The target was a two-component system response regulator from an Elusimicrobiota bacterium, or possibly one domain of it. The binding site spanned two helices, a strand and the adjoining loops.

Target sequence: MPVEVLIVEDDPEQARLIQGALGAIGWRCHVAATAADARDQAVGLHPPLVITDIQLPDGNGFDLCRELKGNPALQGIRVIMVTGTYQKDEDRLRAQALGADAYLLKPFHIAELIQIARRLVGA

The binder was a nanobody, and it began as: QVQLVESGGGLVQAGGSLRLSCVVSGSVAGDNTLGWYRQAPGKQRELVAAITSGGGTKYVDSVKGRFTISKDNAKKTVYLQMNSLKPEDTADYFCNLRERVGGFIFVWGQGTQVTVSS

Co-folded model of the target and the binder:
Amino acid sequence: MPVEVLIVEDDPEQARLIQGALGAIGWRCHVAATAADARDQAVGLHPPLVITDIQLPDGNGFDLCRELKGNPALQGIRVIMVTGTYQKDEDRLRAQALGADAYLLKPFHIAELIQIARRLVGA
Amino acid sequence: QVQLVESGGGLVQAGGSLRLSCVVSGSVAGDNTLGWYRQAPGKQRELVAAITSGGGTKYVDSVKGRFTISKDNAKKTVYLQMNSLKPEDTADYFCNLRERVGGFIFVWGQGTQVTVSS
């Protein structure tokens, strides 16, 4: 069975890059460009994995992570948070405290993302 | 899969001691940090103590001099020795592993309750 992934990324080139890489390993990807769309799709799809940028046009990935992890209907969902700058300890600690499963700094090699994703979903 | 299993929590009188243990199973990246976090009812989870793969330690100010984090690499176990316990230390205590594998992966245990009675 293919792993289903929700990619939350407002930059369409970045979304296509991630989607292509995960598709190449046989995973099925869904893309949300906003936090609002991501919430709706997560409830509808119940994906085992969400990959979200922290900066989103209608909010931030920290709030999204808190909402997904706090929703009992989405129990077991894994969240990778991605950030475009070197993160201070407090940002990393915040993600960890909100229940994020991984934290990845941009720029990243796509192989890093795949390695983390495989470990989180057990594939 | 990496799993963390905590033990050693319980009920203790103020001034007493407890030793928490967290057994790590599975293959862990060499660049990692193990830690203890706690969460009191109605509060956010906070760092208590952490120990890096190189042996460096960090403590929150409220436990310095009273709590000691240590690890036994052969047993793949991290410990939190808690002395001079206060009612304010009452919380669920969680073991945490942070692995550096390009990005960071966070693993949590299920927690162990510590209750300090006055």
């Amino acid at each position: 069975m293919p792993v289903e992934v929700l990619i939350v990324e407002d930059d369409p080139e970045q979304a296509r890059l991630i989607q292509g890489a995960l598709g190449a390993i046989g995973w099925r990807c869904h893309v949300a460009a906003t936090a609002a769309d991501a919430r709706d799709q997560a409830v509808g799809l119940h994906p085992p994995l969400v990959i979200t940028d922290i900066q989103l046009p209608d909010g931030n990935g920290f709030d999204l992570c808190r909402e997904l992890k706090g929703n009992p209907a989405l129990q077991g969902i894994r969240v990778i948070m991605v950030t475009g700058t070197y993160q201070k300890d407090e940002d990393r600690l915040r993600a960890q405290a909100l229940g994020a499963d991984a934290y990845l700094l941009k720029p990243f090699h796509i192989a890093e993302l795949i390695q983390i994703a495989r470990r989180l979903v057990g594939a | 899969q990496v799993q963390l299993v905590e033990s050693g929590g319980g009920l203790v009188q103020a001034g007493g001691s407890l030793r928490l243990s967290c057994v790590v199973s599975g293959s862990v990246a060499g660049d990692n940090t193990l830690g203890w976090y706690r969460q009191a009812p109605g509060k956010q989870r906070e760092l208590v103590a952490a120990i890096t793969s190189g042996g460096g330690t960090k403590y929150v100010d409220s436990v310095k001099g009273r709590f000691t984090i240590s690890k036994d690499n052969a047993k793949k176990t991290v410990y939190l020795q808690m002395n001079s316990l206060k009612p304010e230390d009452t919380a669920d205590y969680f073991c945490n592993l942070r692995e550096r594998v390009g990005g960071f992966i966070f693993v949590w245990g299920q927690g162990t309750q510590v209750t300090v009675s006055s």

All structures were predicted, and every binding outcome was computed from those models rather than measured. Residues are numbered sequentially along each chain, not by an antibody convention. Each trial made one substitution in the incumbent, the best design up to that point.

The first trial was Ile105→Gln in the binder's CDR3, where the isoleucine rested against target Ile116 and Arg119. The predicted result was a setback. The variant could not be placed on the target with confidence, so its contacts were unknown. A polar amide was probably a poor replacement for a hydrocarbon that covered Ile116 and the aliphatic stem of Arg119.

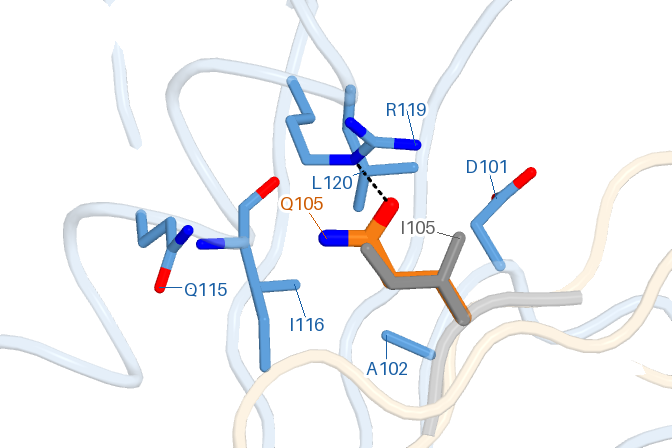
Ile105→Gln near target Gln115, Ile116, Arg119 and Leu120, with the old side chain in gray, the new one in orange and target residues in blue. In every panel, a dashed line is a polar contact in that particular model; a bond that most other predictions lack is treated as absent in the text.

Gly102→Tyr put a ring on a CDR3 residue that only grazed target Glu112. With this substitution, the complex was expected to form less readily. No reliable bound arrangement emerged. The ring may have lacked room, or the loop may have needed a backbone shape that glycine adopts more easily than other residues.

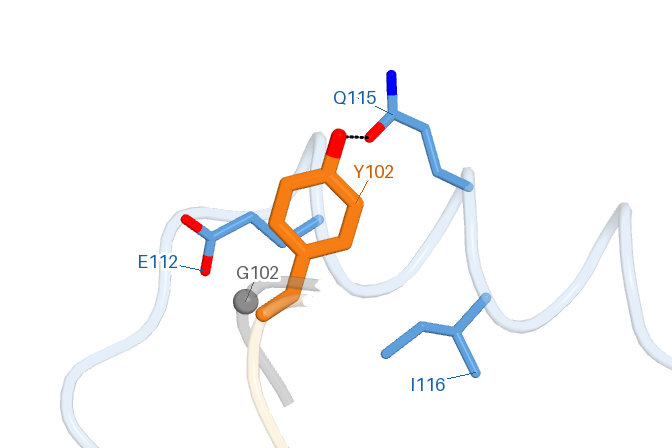
Binder Gly102→Tyr with target Glu112, Gln115 and Ile116.

Phe106→Tyr added a hydroxyl to a CDR3 residue that lay against target Arg92, Gln96, Asp101, Ala102 and Tyr103 and shared a backbone hydrogen bond with Asp101. Against the incumbent, it lost on predicted binding. The modelled complex was too uncertain to show new contacts. Possibly the ring sat so snugly that a hydroxyl found neither space nor a hydrogen-bond partner.

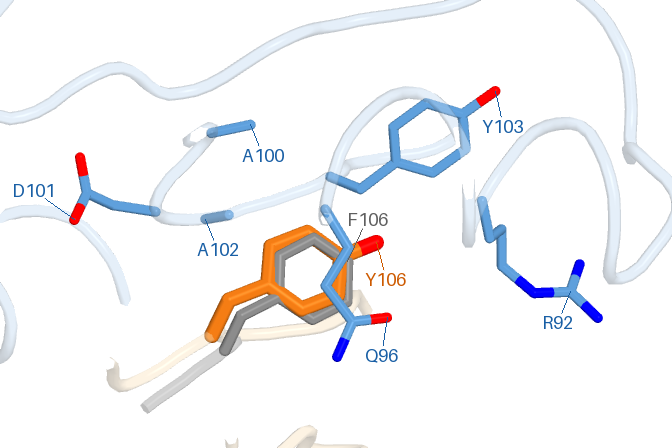
Binder Phe106→Tyr among target Arg92, Gln96 and Ala100 through Tyr103.

Arg98→Glu reversed the charge of a CDR3 residue that sat near target Arg92, itself positive. Predicted binding improved greatly, and the variant became the incumbent. Glu98 lay against Arg92 and formed a salt bridge with it, while the binder's framework Tyr37 lost its hydrogen bond to target Gln96. Turning a repulsion into an attraction probably far outweighed that loss.

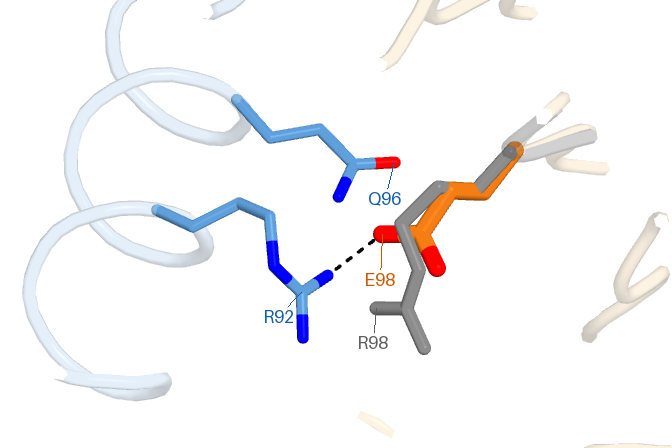
Binder Arg98→Glu with target Arg92 and Gln96.

Ser27→Gln lengthened a CDR1 residue that just brushed target Arg119. In the prediction, it left binding about as it was, and the incumbent stayed. Gln27 made no consistent contact with the target. Elsewhere, binder Asn96 settled against target Gln96, and binder Val101 came off target Ile116. Position 27 seemed too peripheral to matter much.

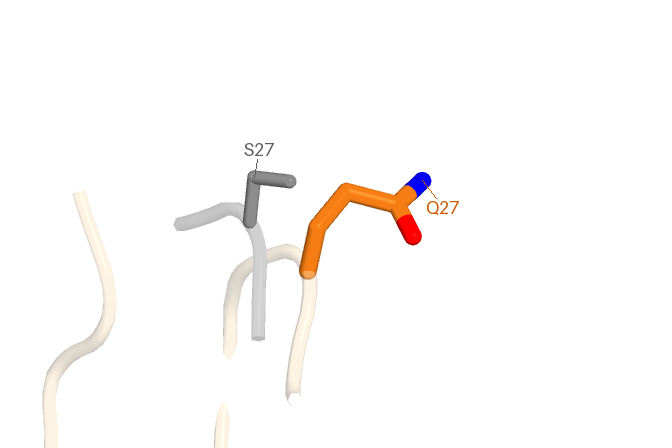
Binder Ser27→Gln, with no target residue near enough to be drawn.

Asn96→Thr changed a residue at the base of CDR3 that hydrogen-bonded to target Gln96. This binder was a stronger predicted hit and became the incumbent, carrying both Thr96 and Glu98. The threonine made only faint contact with Gln96, but binder Tyr37 now rested against that glutamine. The compact, branched side chain may have let the framework fit more closely, which would make the benefit indirect.

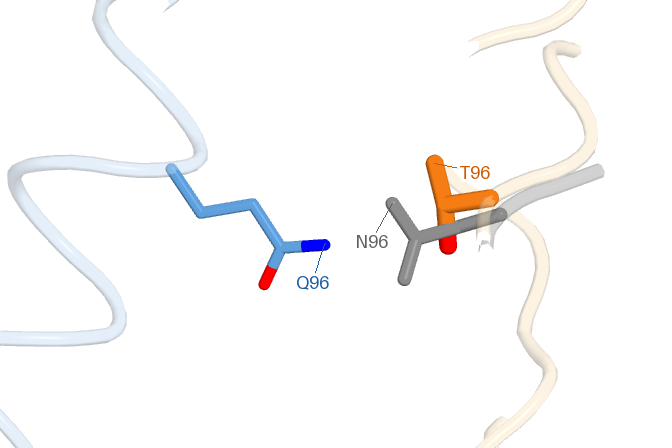
Binder Asn96→Thr beside target Gln96.

Gly103→Pro stiffened CDR3 at a residue that lightly touched target Tyr103, Leu104 and Ile116. The computed verdict was a neutral change, and the glycine was kept. Pro103 nestled against target Leu104 and Ile116. The loop apparently tolerated a small, rigid residue here, though the added hydrophobic contact brought no clear return.

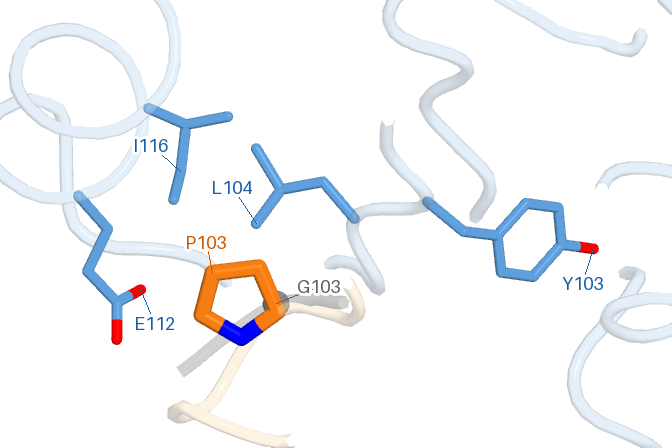
Binder Gly103→Pro with target Tyr103, Leu104, Glu112 and Ile116.

Phe104→Ser removed a CDR3 ring that leaned on target Arg92, at a residue whose backbone hydrogen-bonded to that of target Tyr103. The complex was expected to form about as readily, so the incumbent was unchanged. Ser104 kept the backbone bond but gave up the contact with Arg92, and binder Arg100 came near that like-charged residue. The ring seemed dispensable, perhaps because the position contributed mainly through its backbone.

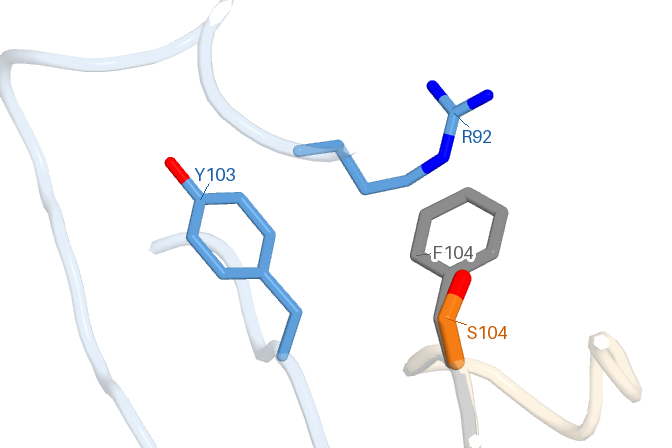
Binder Phe104→Ser with target Arg92 and Tyr103.

Phe104→Leu exchanged the same ring, with its contact on target Arg92, for a branched aliphatic group. Against the incumbent, it was predicted to lose on binding by a wide margin. Yet Leu104 retained both the packing against Arg92 and the backbone bond to target Tyr103. The contacts did not explain the loss, and since serine had been tolerated, neither did the mere absence of a ring.

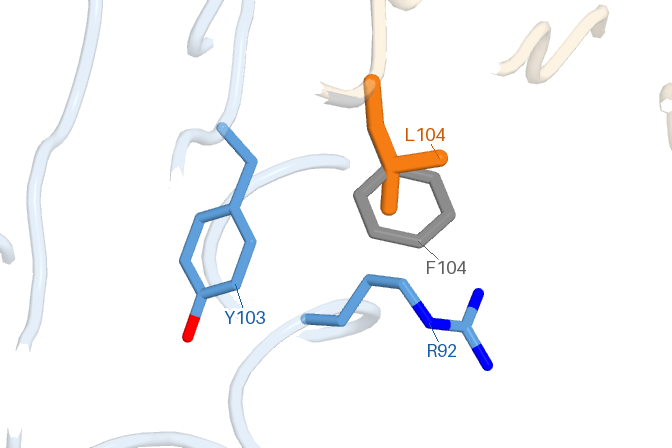
Binder Phe104→Leu with target Arg92 and Tyr103.

Glu98→Lys replaced the binder glutamate that lay against target Arg92 and formed a salt bridge with it. Modelled binding deteriorated sharply. Lys98 put a positive charge near Arg92, as the original arginine had. With both basic residues faring far worse than glutamate, charge was the most plausible deciding factor at this position.

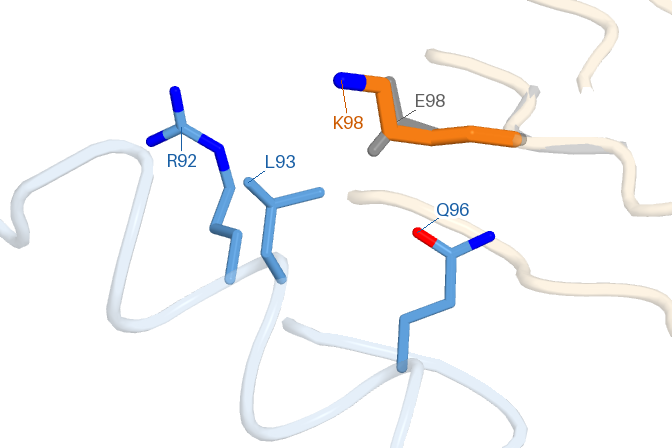
Binder Glu98→Lys with target Arg92, Leu93 and Gln96.

Leu97→Arg introduced a charge at a CDR3 residue in marginal contact with target Gln96. The substitution weakened predicted binding. Arg97 brought its charge within range of target Arg119, while binder Thr96 gained a hydrogen bond to target Gln96. Repulsion between the arginines may have outweighed that bond, and the leucine may also have helped support the loop.

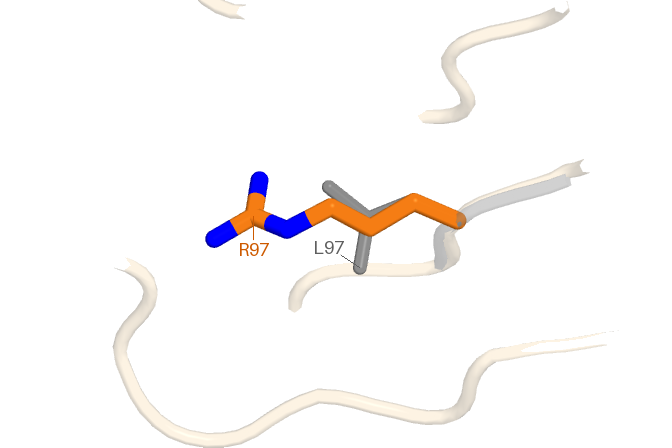
Binder Leu97→Arg, with no target residue close enough to appear.

Gly103→Phe placed a large aromatic group where the binder's glycine skimmed target Tyr103, Leu104 and Ile116. The variant was a weaker predicted hit than the incumbent. Phe103 pressed against target Leu104, Glu112, Gln115 and Ile116, and binder Phe104 gained contact with target Tyr103 and Leu105. Binder Ile105, however, lost its packing against Ile116. The bulk probably shifted the loop, so that touching more of the target did not mean fitting it better.

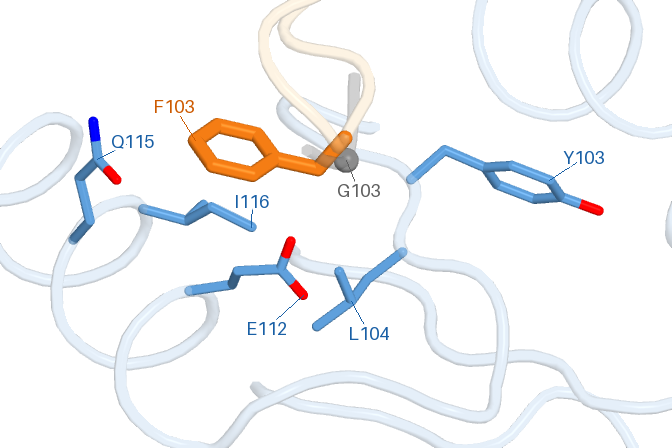
Binder Gly103→Phe among target Tyr103, Leu104, Glu112, Gln115 and Ile116.

Gly103→Met put a long, flexible side chain at that same lightly engaged position. The prediction was a setback. Met103 lay against target Leu104, Glu112 and Ile116, and binder Phe104 again gained contact with target Tyr103. Binder Ile105 kept its contacts this time, so its displacement could not explain both losses. Unlike the tolerated proline, both larger residues reached Glu112, which suggested a cost from crowding the loop or covering a charged group with a nonpolar one.

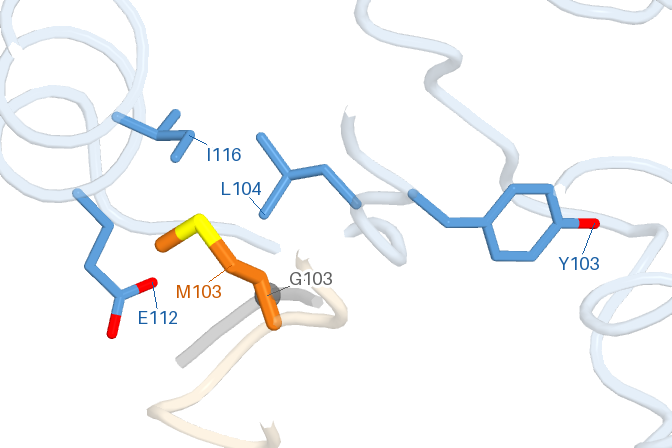
Binder Gly103→Met with target Tyr103, Leu104, Glu112 and Ile116.

Phe106→Pro replaced the binder residue that now sat among target Arg92, Gln96 and Ala100 through Tyr103, with its backbone bonded to Asp101. The complex was predicted to form less readily. Pro106 touched only Gln96, and the backbone bond was gone. In the binder's framework, Tyr37 and Arg45 gained hydrogen bonds to the backbones of target Leu93 and Gln96, respectively, and Leu47 met Leu93. These apparently could not compensate for proline's lack of both an aromatic ring and a backbone NH.

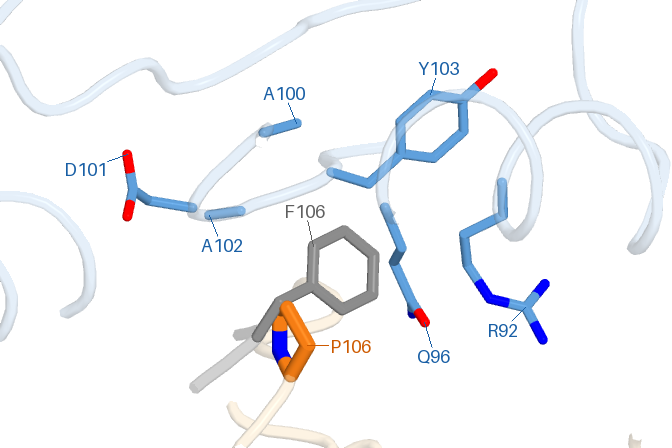
Binder Phe106→Pro among target Arg92, Gln96 and Ala100 through Tyr103.

Glu99→Asn shortened and neutralized a CDR3 side chain that formed a salt bridge with target Arg119. Compared with the incumbent, the variant was predicted to bind less well. Asn99 still reached Arg119 through a hydrogen bond, but a neutral amide probably could not match the attraction of a carboxylate.

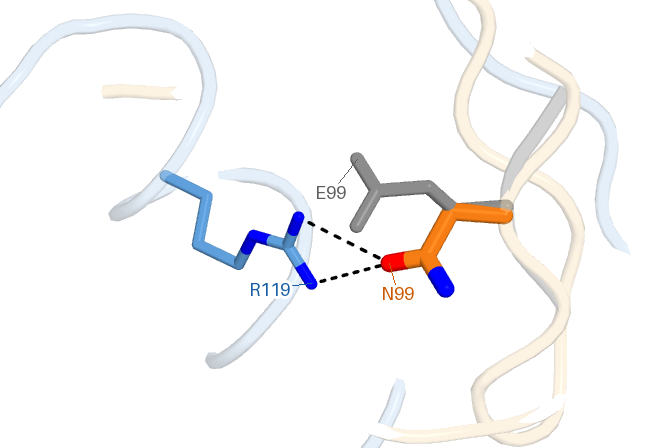
Binder Glu99→Asn beside target Arg119.

Glu99→Lys reversed the charge on the binder's side of that salt bridge with target Arg119. Computed binding deteriorated greatly. Lys99 found no stable partner on the target. The order at this position, with acid ahead of amide and base well behind, pointed to charge pairing as the reason.

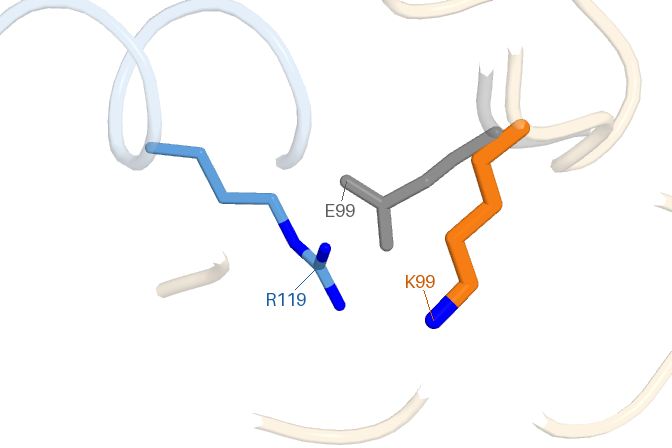
Binder Glu99→Lys with target Arg119.

Val107→Trp enlarged a CDR3 residue that had no persistent contact with the target. It left predicted binding much as it was and was not carried forward. Trp107 only grazed target Arg119, so even a large side chain here seemed to add little to the interface.

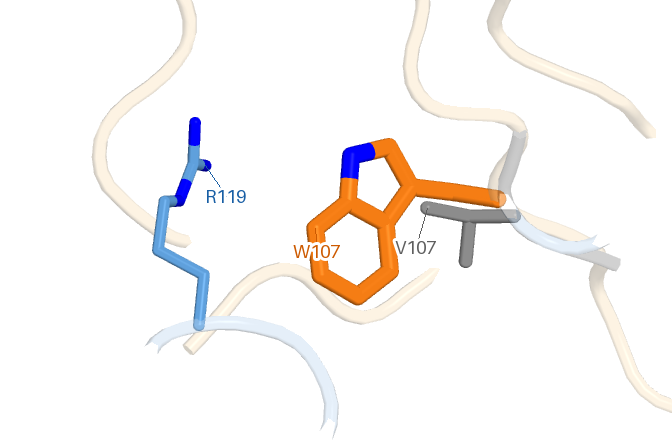
Binder Val107→Trp with target Arg119.

The best design overall was Asn96→Thr/Arg98→Glu. It was predicted to bind far better than the starting nanobody, with moderate confidence in the modelled interface.

Final sequence: QVQLVESGGGLVQAGGSLRLSCVVSGSVAGDNTLGWYRQAPGKQRELVAAITSGGGTKYVDSVKGRFTISKDNAKKTVYLQMNSLKPEDTADYFCTLEERVGGFIFVWGQGTQVTVSS

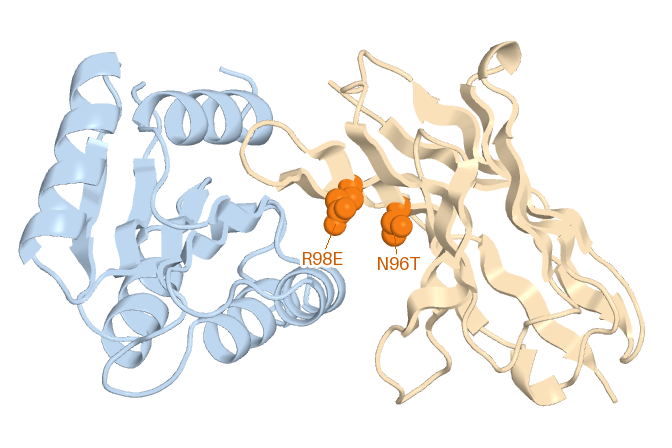
The whole final complex, with the target in pale blue, the binder in pale orange and the side chains of binder Thr96 and Glu98 as orange spheres.

The predictions favored a binder whose CDR3 met each of the site's arginines with an acid: Glu98 for target Arg92 and Glu99 for target Arg119. They also favored Phe106 against the target's helix and strand edge, and a hydrophobic Ile105 over target Ile116 and Arg119. Binder residues 104 and 106 made backbone hydrogen bonds to target Tyr103 and Asp101. At binder position 96, threonine was preferred to asparagine, with framework Tyr37 and Trp108 resting on target Gln96. Those framework residues, like binder Val101 on target Ile116, were never substituted, so their importance remained untested.

The predictions disfavored positive charge at binder positions 97 to 99, a neutral amide at 99 or 105, tyrosine or proline at 106, and bulk in place of the glycines at 102 and 103, although proline was tolerated at 103. Position 104 accepted serine in place of phenylalanine but fared much worse with leucine, for reasons the contacts did not reveal. Larger side chains at the peripheral positions 27 and 107 offered no predicted gain.